How does a small helical protein hold on to a surface that is partly oily and partly charged? Our target, an anti-sigma factor antagonist from Rhodospirillales, offers a mostly helical site where leucines and phenylalanines lie among arginines and acidic residues. A binder has to cover the nonpolar groups while compensating any polar group that it takes out of water.

The target's sequence is: MNYKTEIADGTTTVEVTGRFTFGDHSSFRKLIEEVRGHDSSTLVLNIAGVDFIDSAGLGMLLLARDEGEKTNTTVVLRGAQGQVKRMLEVARFDTLFKLED

We start from this 86-residue minibinder: SREREEFIKEVLRAAVKTPEALMAVLFALFPEEGLRKFMEYLVDSGKVKTAEELYNALKGIAEGVGDPELQLVFELLKEVLEEQRQ

Predicted complex (target, then binder):
């Protein structure tokens, strides 16, 4: 996976691209550390550019949610498409995250 | 591998905070339709109110499925829940 980060008005937006699987866990930890330093009230994970996610990737999203709870940061998932959208639906991620188109 | 097991435990520590989060992790790992419908029933009906109650309702069924990955996840889940009581 690749990611880039923008900060504006108390919101950190991370644009994630590529695949989101277990092999990406080191990059994901760097993402979380970077976001922690921003002290934003909202974290948007834009996953419109993610073309594949597996159970490990879903677990990483859950870790991001857990980190947001510790720091009073609302985590929003934006732009899920195709296989990624289907995985989020199967796992009922709408019960855990705010989902945006 | 030890790295993968440590990652799974990290995820489970986040997941056991609510039955909904634990159910989401189990759906992603184990797409067996009967187990999914049973979990949905327990959580949506309110019969299960905590991740530990969900674990207890499912552990015997997980043994019966005979999937080594499911059994590993439930062993690690047991460890995580025991950590939370201390």
């Amino acid at each position: 996976m690749n990611y880039k980060t923008e900060i504006a008005d108390g919101t950190t937006t991370v644009e994630v691209t590529g695949r989101f699987t277990f092999g990406d866990h080191s990059s994901f930890r760097k993402l979380i550390e970077e976001v922690r330093g921003h002290d934003s009230s909202t974290l948007v994970l834009n996953i419109a550019g993610v073309d594949f996610i597996d159970s490990a990737g879903l677990g990483m999203l859950l870790l991001a949610r857990d980190e947001g709870e510790k720091t009073n940061t609302t985590v929003v998932l934006r732009g899920a498409q195709g296989q990624v959208k289907r995985m989020l639906e199967v796992a009922r991620f709408d019960t855990l995250f705010k989902l945006e188109d | 591998s030890r790295e993968r097991e440590e990652f799974i435990k990290e995820v489970l520590r986040a997941a056991v905070k609510t039955p909904e989060a634990l159910m989401a992790v189990l759906f992603a790992l184990f797409p067996e339709e009967g187990l999914r419908k049973f979990m949905e029933y327990l959580v949506d009906s309110g019969k299960v109110k905590t991740a530990e109650e969900l674990y207890n309702a499912l552990k015997g069924i997980a043994e019966g499925v005979g999937d080594p990955e499911l059994q590993l996840v439930f062993e690690l889940l047991k460890e995580v829940l025991e950590e939370q009581r201390q």

Every structure and every effect here comes from computational prediction, and none is measured. Each step is compared with the parent sequence, meaning the best design so far.

We begin with A14K+A24V+F27I, which is strongly disfavored by the calculation. In the parent sequence, A14 on helix 1 rests against target L62 and D66, while A24 and F27 on helix 2 cover the target's V90 to F93 stretch. The variant cannot be placed reliably, and we cannot assign the blame to one edit.

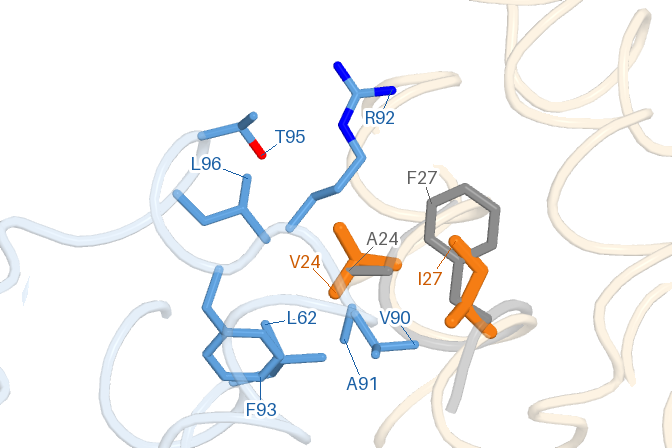
A24V and F27I are shown near target V90, A91, R92 and F93, with old side chains gray, new ones orange and target residues blue. Each close-up shows one of several predicted models, with close polar atoms joined by dashes; only those that persist from model to model count as bonds in the text.

Next, A24S+E40M+V65S is predicted to improve binding. Serine 24 keeps alanine's contact with target F93 and adds a hydrogen bond to the backbone of target A91. On helix 3, M40 gives up a salt bridge and only grazes target R92, while position 65 on helix 4 makes no lasting contact either way. The hydrogen bond is a plausible cause, though it is not isolated. All three edits carry forward.

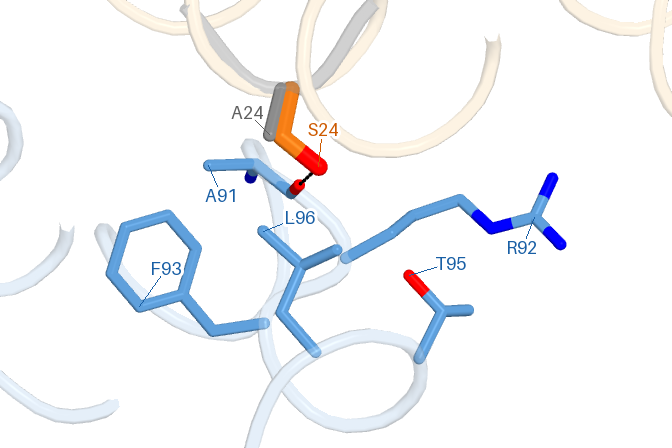
A24S is shown beside target A91 and F93.

For F7Y, on helix 1, the predicted effect is negative. The phenylalanine lies against target F22, A56 and M60. Tyrosine keeps those neighbors, reaches target H25 and hydrogen bonds to the backbone of A56 and M60, while binder L29 loses its contact with target S55. Perhaps burying the hydroxyl costs more than its hydrogen bonds repay.

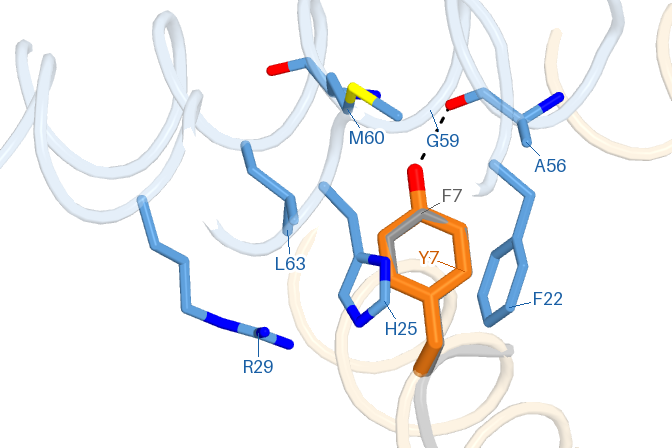
F7Y is shown among target F22, H25, A56 and M60.

With S24W, predicted binding is greatly reduced. Serine sat close against target A91 and F93, and with tryptophan no dependable arrangement of the complex emerges. The likely reading is that an indole has no room so near the target's backbone.

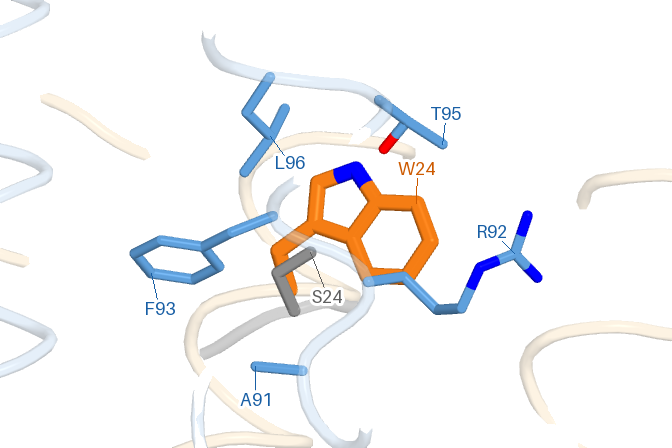
S24W is shown with target A91, F93 and L96.

F27I, now by itself, is favored by the calculation and joins the parent sequence. Isoleucine keeps the ring's contacts with target V90 and A91 but lets go of R92, and binder L29 loosens from target S55. A compact branched side chain may fit better here, although the contacts alone do not explain the gain. Notice that this same edit was part of the disfavored opening combination.

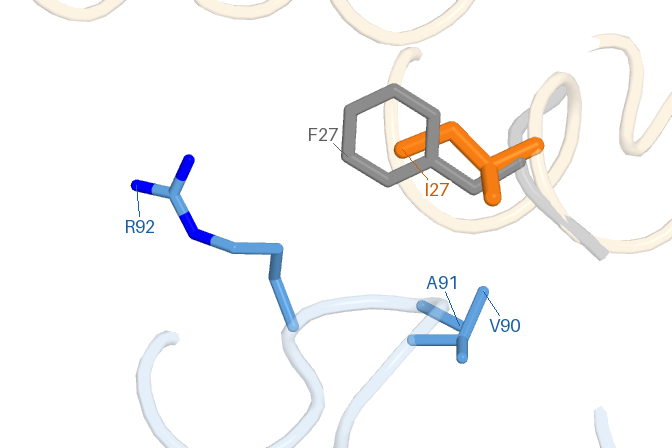
F27I is shown against target V90, A91 and R92.

Back on helix 1, A15I is predicted to impair binding. Alanine only brushes target L62, whereas isoleucine presses against it. The start of the helix gains contacts too, but binder A14 leaves target L62, binder K17 loses its salt bridge to target D66, and binder I27 leaves target A91. The added bulk seems to shift how the binder sits.

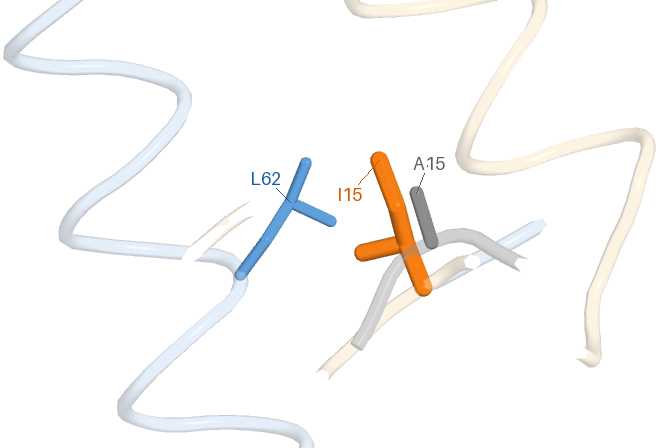
A15I is shown next to target L62.

The step A15Y+L29H+D44W has a strongly negative predicted effect. Y15 meets target L62 and hydrogen bonds to its backbone, and H29 on helix 2 settles against target S55. However, W44 on helix 3 forfeits a salt bridge to target R92, and the binder also loses the K17 salt bridge and the S24 hydrogen bond. Those polar losses may outweigh the new packing.

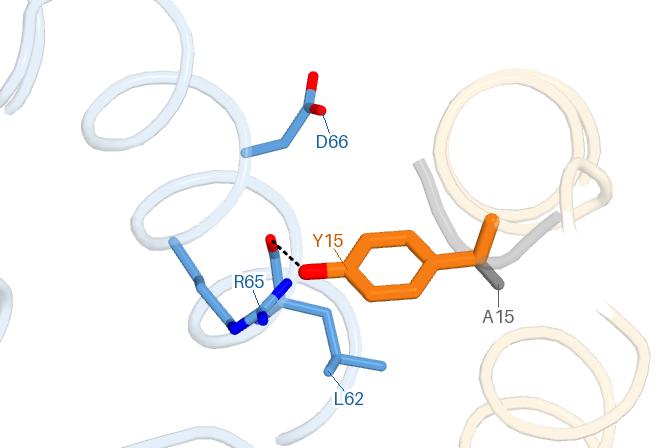
A15Y is shown with target L62, R65 and D66.

R4K+F7L+S24D is predicted to diminish binding sharply. In the parent sequence, R4 on helix 1 hardly reaches target F22, but F7 and S24 are both well engaged. The variant has no trustworthy bound structure, so we can only suspect the loss of the ring or a carboxylate forced against the target's backbone.

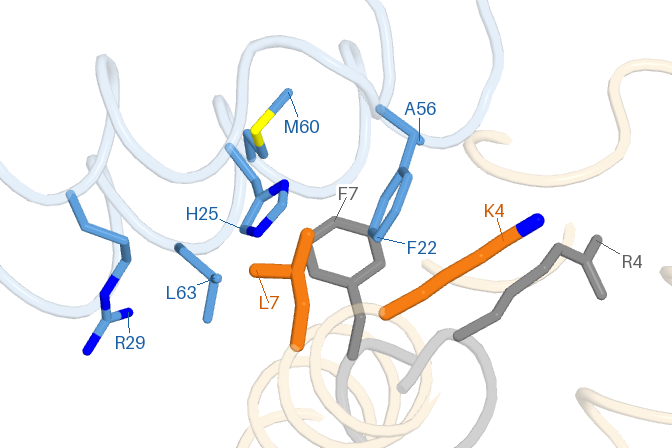
F7L and R4K are shown near target F22, H25, A56 and M60.

S24R is heavily disfavored by the calculation. Serine's fit against target A91 and F93 gives way to a complex too uncertain to interpret. Arginine and tryptophan differ in chemistry but are both large, which supports the idea that space is tight here.

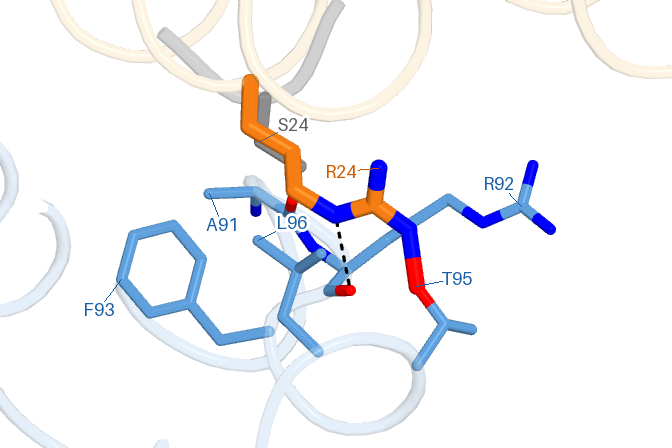
S24R is shown beside target A91, R92 and F93.

A14V leaves predicted binding essentially unchanged. Valine keeps alanine's contacts with target L62 and D66 and adds L63, so there appears to be room for a little more bulk, without any clear reward. The parent sequence keeps alanine.

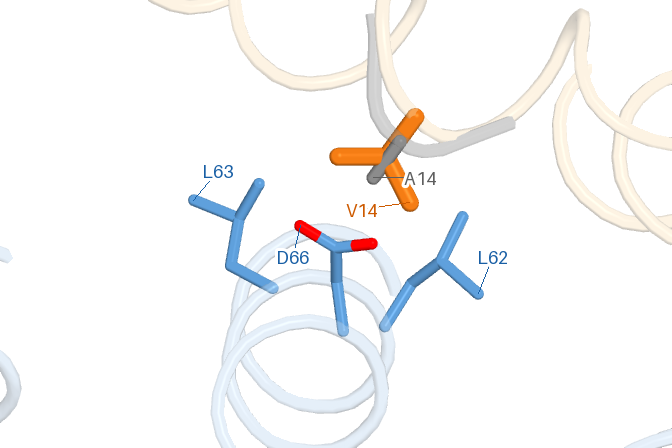
A14V is shown with target L62, L63 and D66.

On helix 2, V25Y is predicted to boost binding. Valine scarcely reaches target L62, while tyrosine lies across both G59 and L62. Glycine leaves a hollow on a helix surface, and a flat ring plausibly fills it. Binder V11, L29 and M40 also gain contacts with target L62, S55 and R92 respectively, although binder A14 leaves L62. We carry Y25 forward.

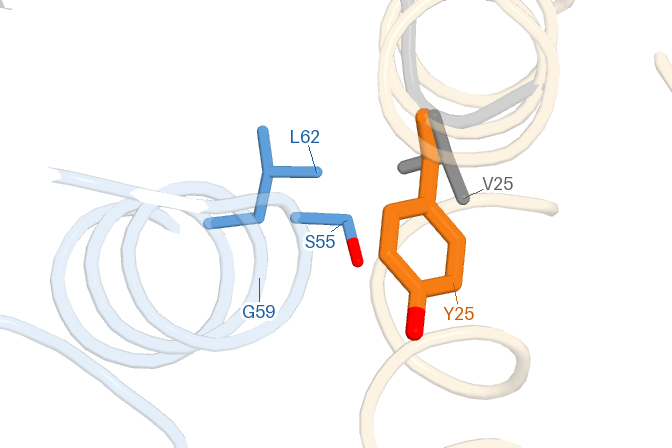
V25Y is shown near target S55, G59 and L62.

With E10S+Y25F+M40S, the predicted effect is about neutral, and the parent sequence stays. F25 still covers target G59 and L62, suggesting that the hydroxyl is dispensable. S10 on helix 1 loses a salt bridge to target R29, S40 trades packing against target R92 for a hydrogen bond, and binder R36 loses its bond to the backbone of target V90. Gains and losses could be cancelling.

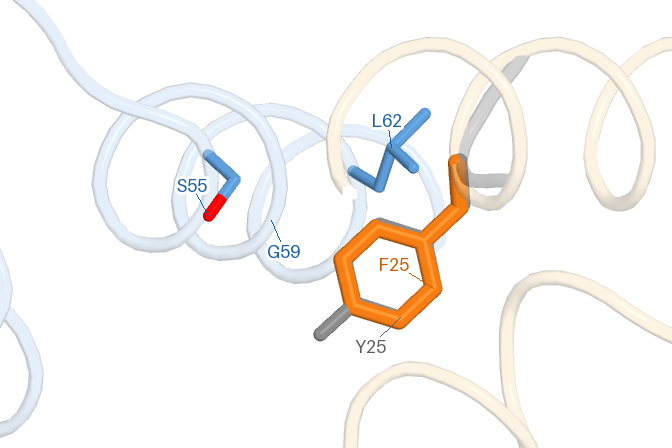
Y25F is shown with target S55, G59 and L62.

Predicted binding is reduced by R4I+Y25Q+I27M. I4 gains contact with target F22, but Q25 no longer covers target G59, and M27 exchanges target V90 for R92. Binder S24 also parts from target F93. This fits a preference for a ring at binder position 25, though the three effects cannot be separated.

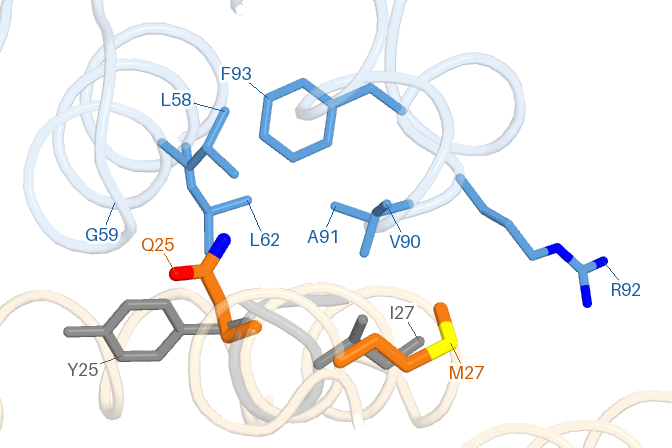
Y25Q and I27M are shown with target G59, L62, V90, A91 and R92.

K47E makes no appreciable difference to predicted binding and is not kept. Neither side chain at this binder loop position holds a contact with the target, which probably explains why reversing the charge matters so little.

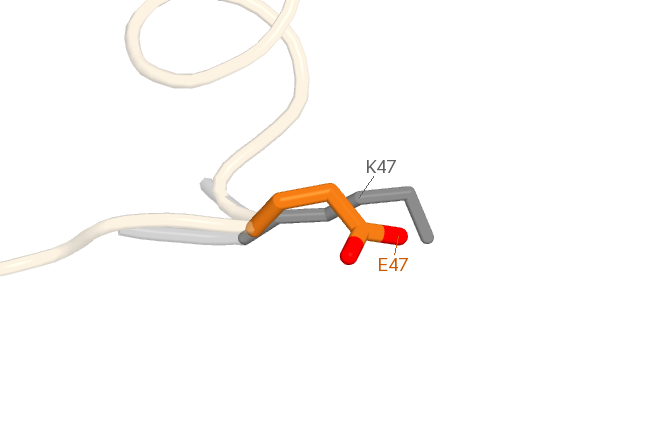
K47E is shown with no target residue near enough to draw.

The calculation strongly disfavors E3H+F7Y+A14L, all on helix 1. H3 loses glutamate's hydrogen bond to target H25, Y7 again bonds to the target's backbone, and L14 touches target L63 as well as D66. Meanwhile, binder V11 and Y25 both come away from target L62. F7Y was disfavored alone, so it may well contribute.

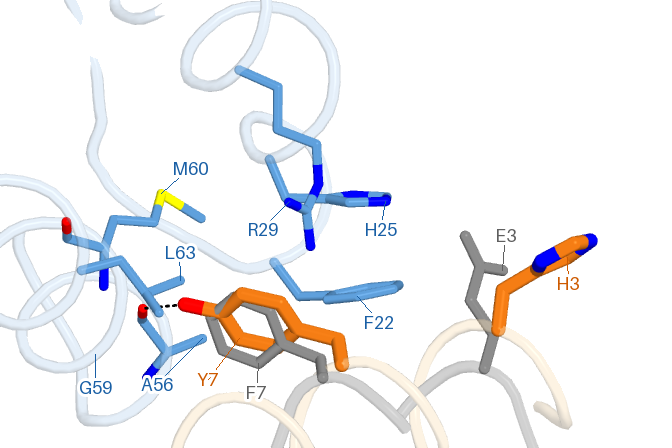
F7Y and E3H are shown among target F22, H25, A56 and M60.

E3M+L29T+M40W is predicted to impair binding. M3 touches target H25 without the former hydrogen bond, and T29 largely withdraws from target S55. W40 keeps contact with target R92 and adds A91 and a backbone hydrogen bond to V90, but binder M23 and I27 lose contacts in that same stretch. The indole may be displacing its own neighbors.

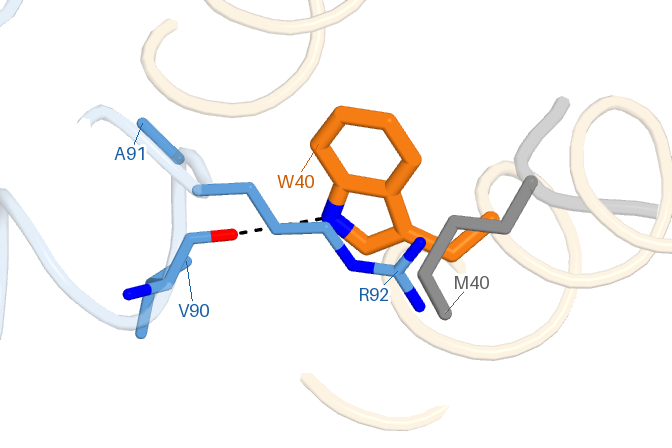
M40W is shown beside target V90, A91 and R92.

For Y25W, predicted binding is about the same. Tryptophan covers target G59 and L62 as tyrosine does, and adds contact with L58 and a hydrogen bond to the backbone of S55. Covering the hollow appears to be what counts, and tyrosine stays.

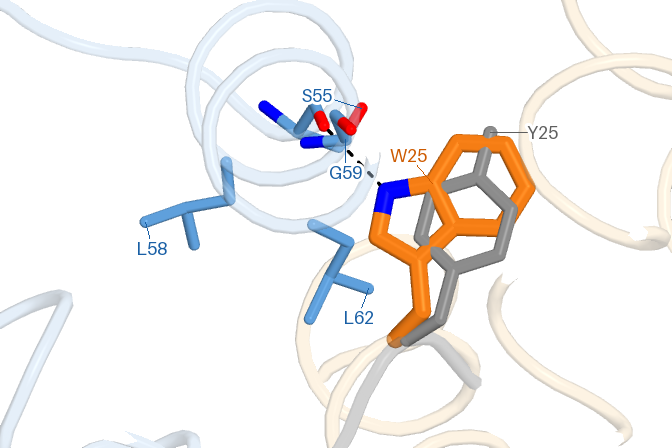
Y25W is shown with target S55, L58, G59 and L62.

The best design of the series is therefore A24S+V25Y+F27I+E40M+V65S, whose predicted binding is greatly improved over the start.

Its sequence is: SREREEFIKEVLRAAVKTPEALMSYLIALFPEEGLRKFMMYLVDSGKVKTAEELYNALKGIAEGSGDPELQLVFELLKEVLEEQRQ

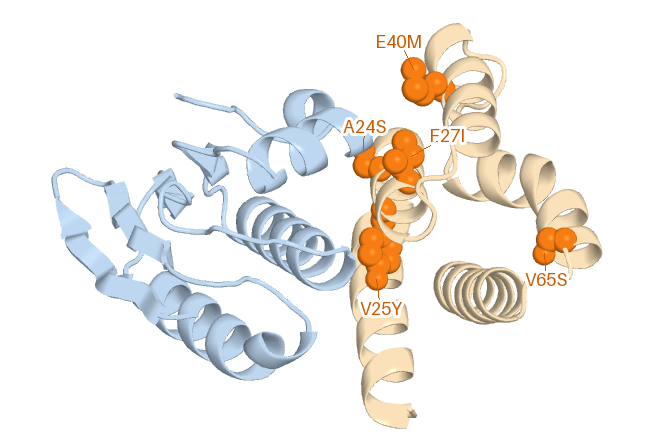
The whole final complex is shown with the target pale blue, the binder pale orange and the side chains that differ from the start as orange spheres.

So what does this target want? The predictions favor a nonpolar center built from two binder helices. On helix 1, they favor phenylalanine over tyrosine at position 7, against target F22, A56 and M60, with V11 beside target L62 and L63. On helix 2, they favor an aromatic ring at 25 over target G59, isoleucine at 27 against target V90 and A91, and a small residue at 24, where serine can hydrogen bond to the target's backbone.

Around that center, the best model keeps polar links from binder E3, E10, K17, R36 and D44 to target H25, R29, D66, the V90 backbone and R92 respectively, although none is tested alone and the E10 bridge is lost in a neutral step. The predictions argue against bulk at binder positions 15 and 24, and against judging an edit by its own new contacts without asking what its neighbors lose.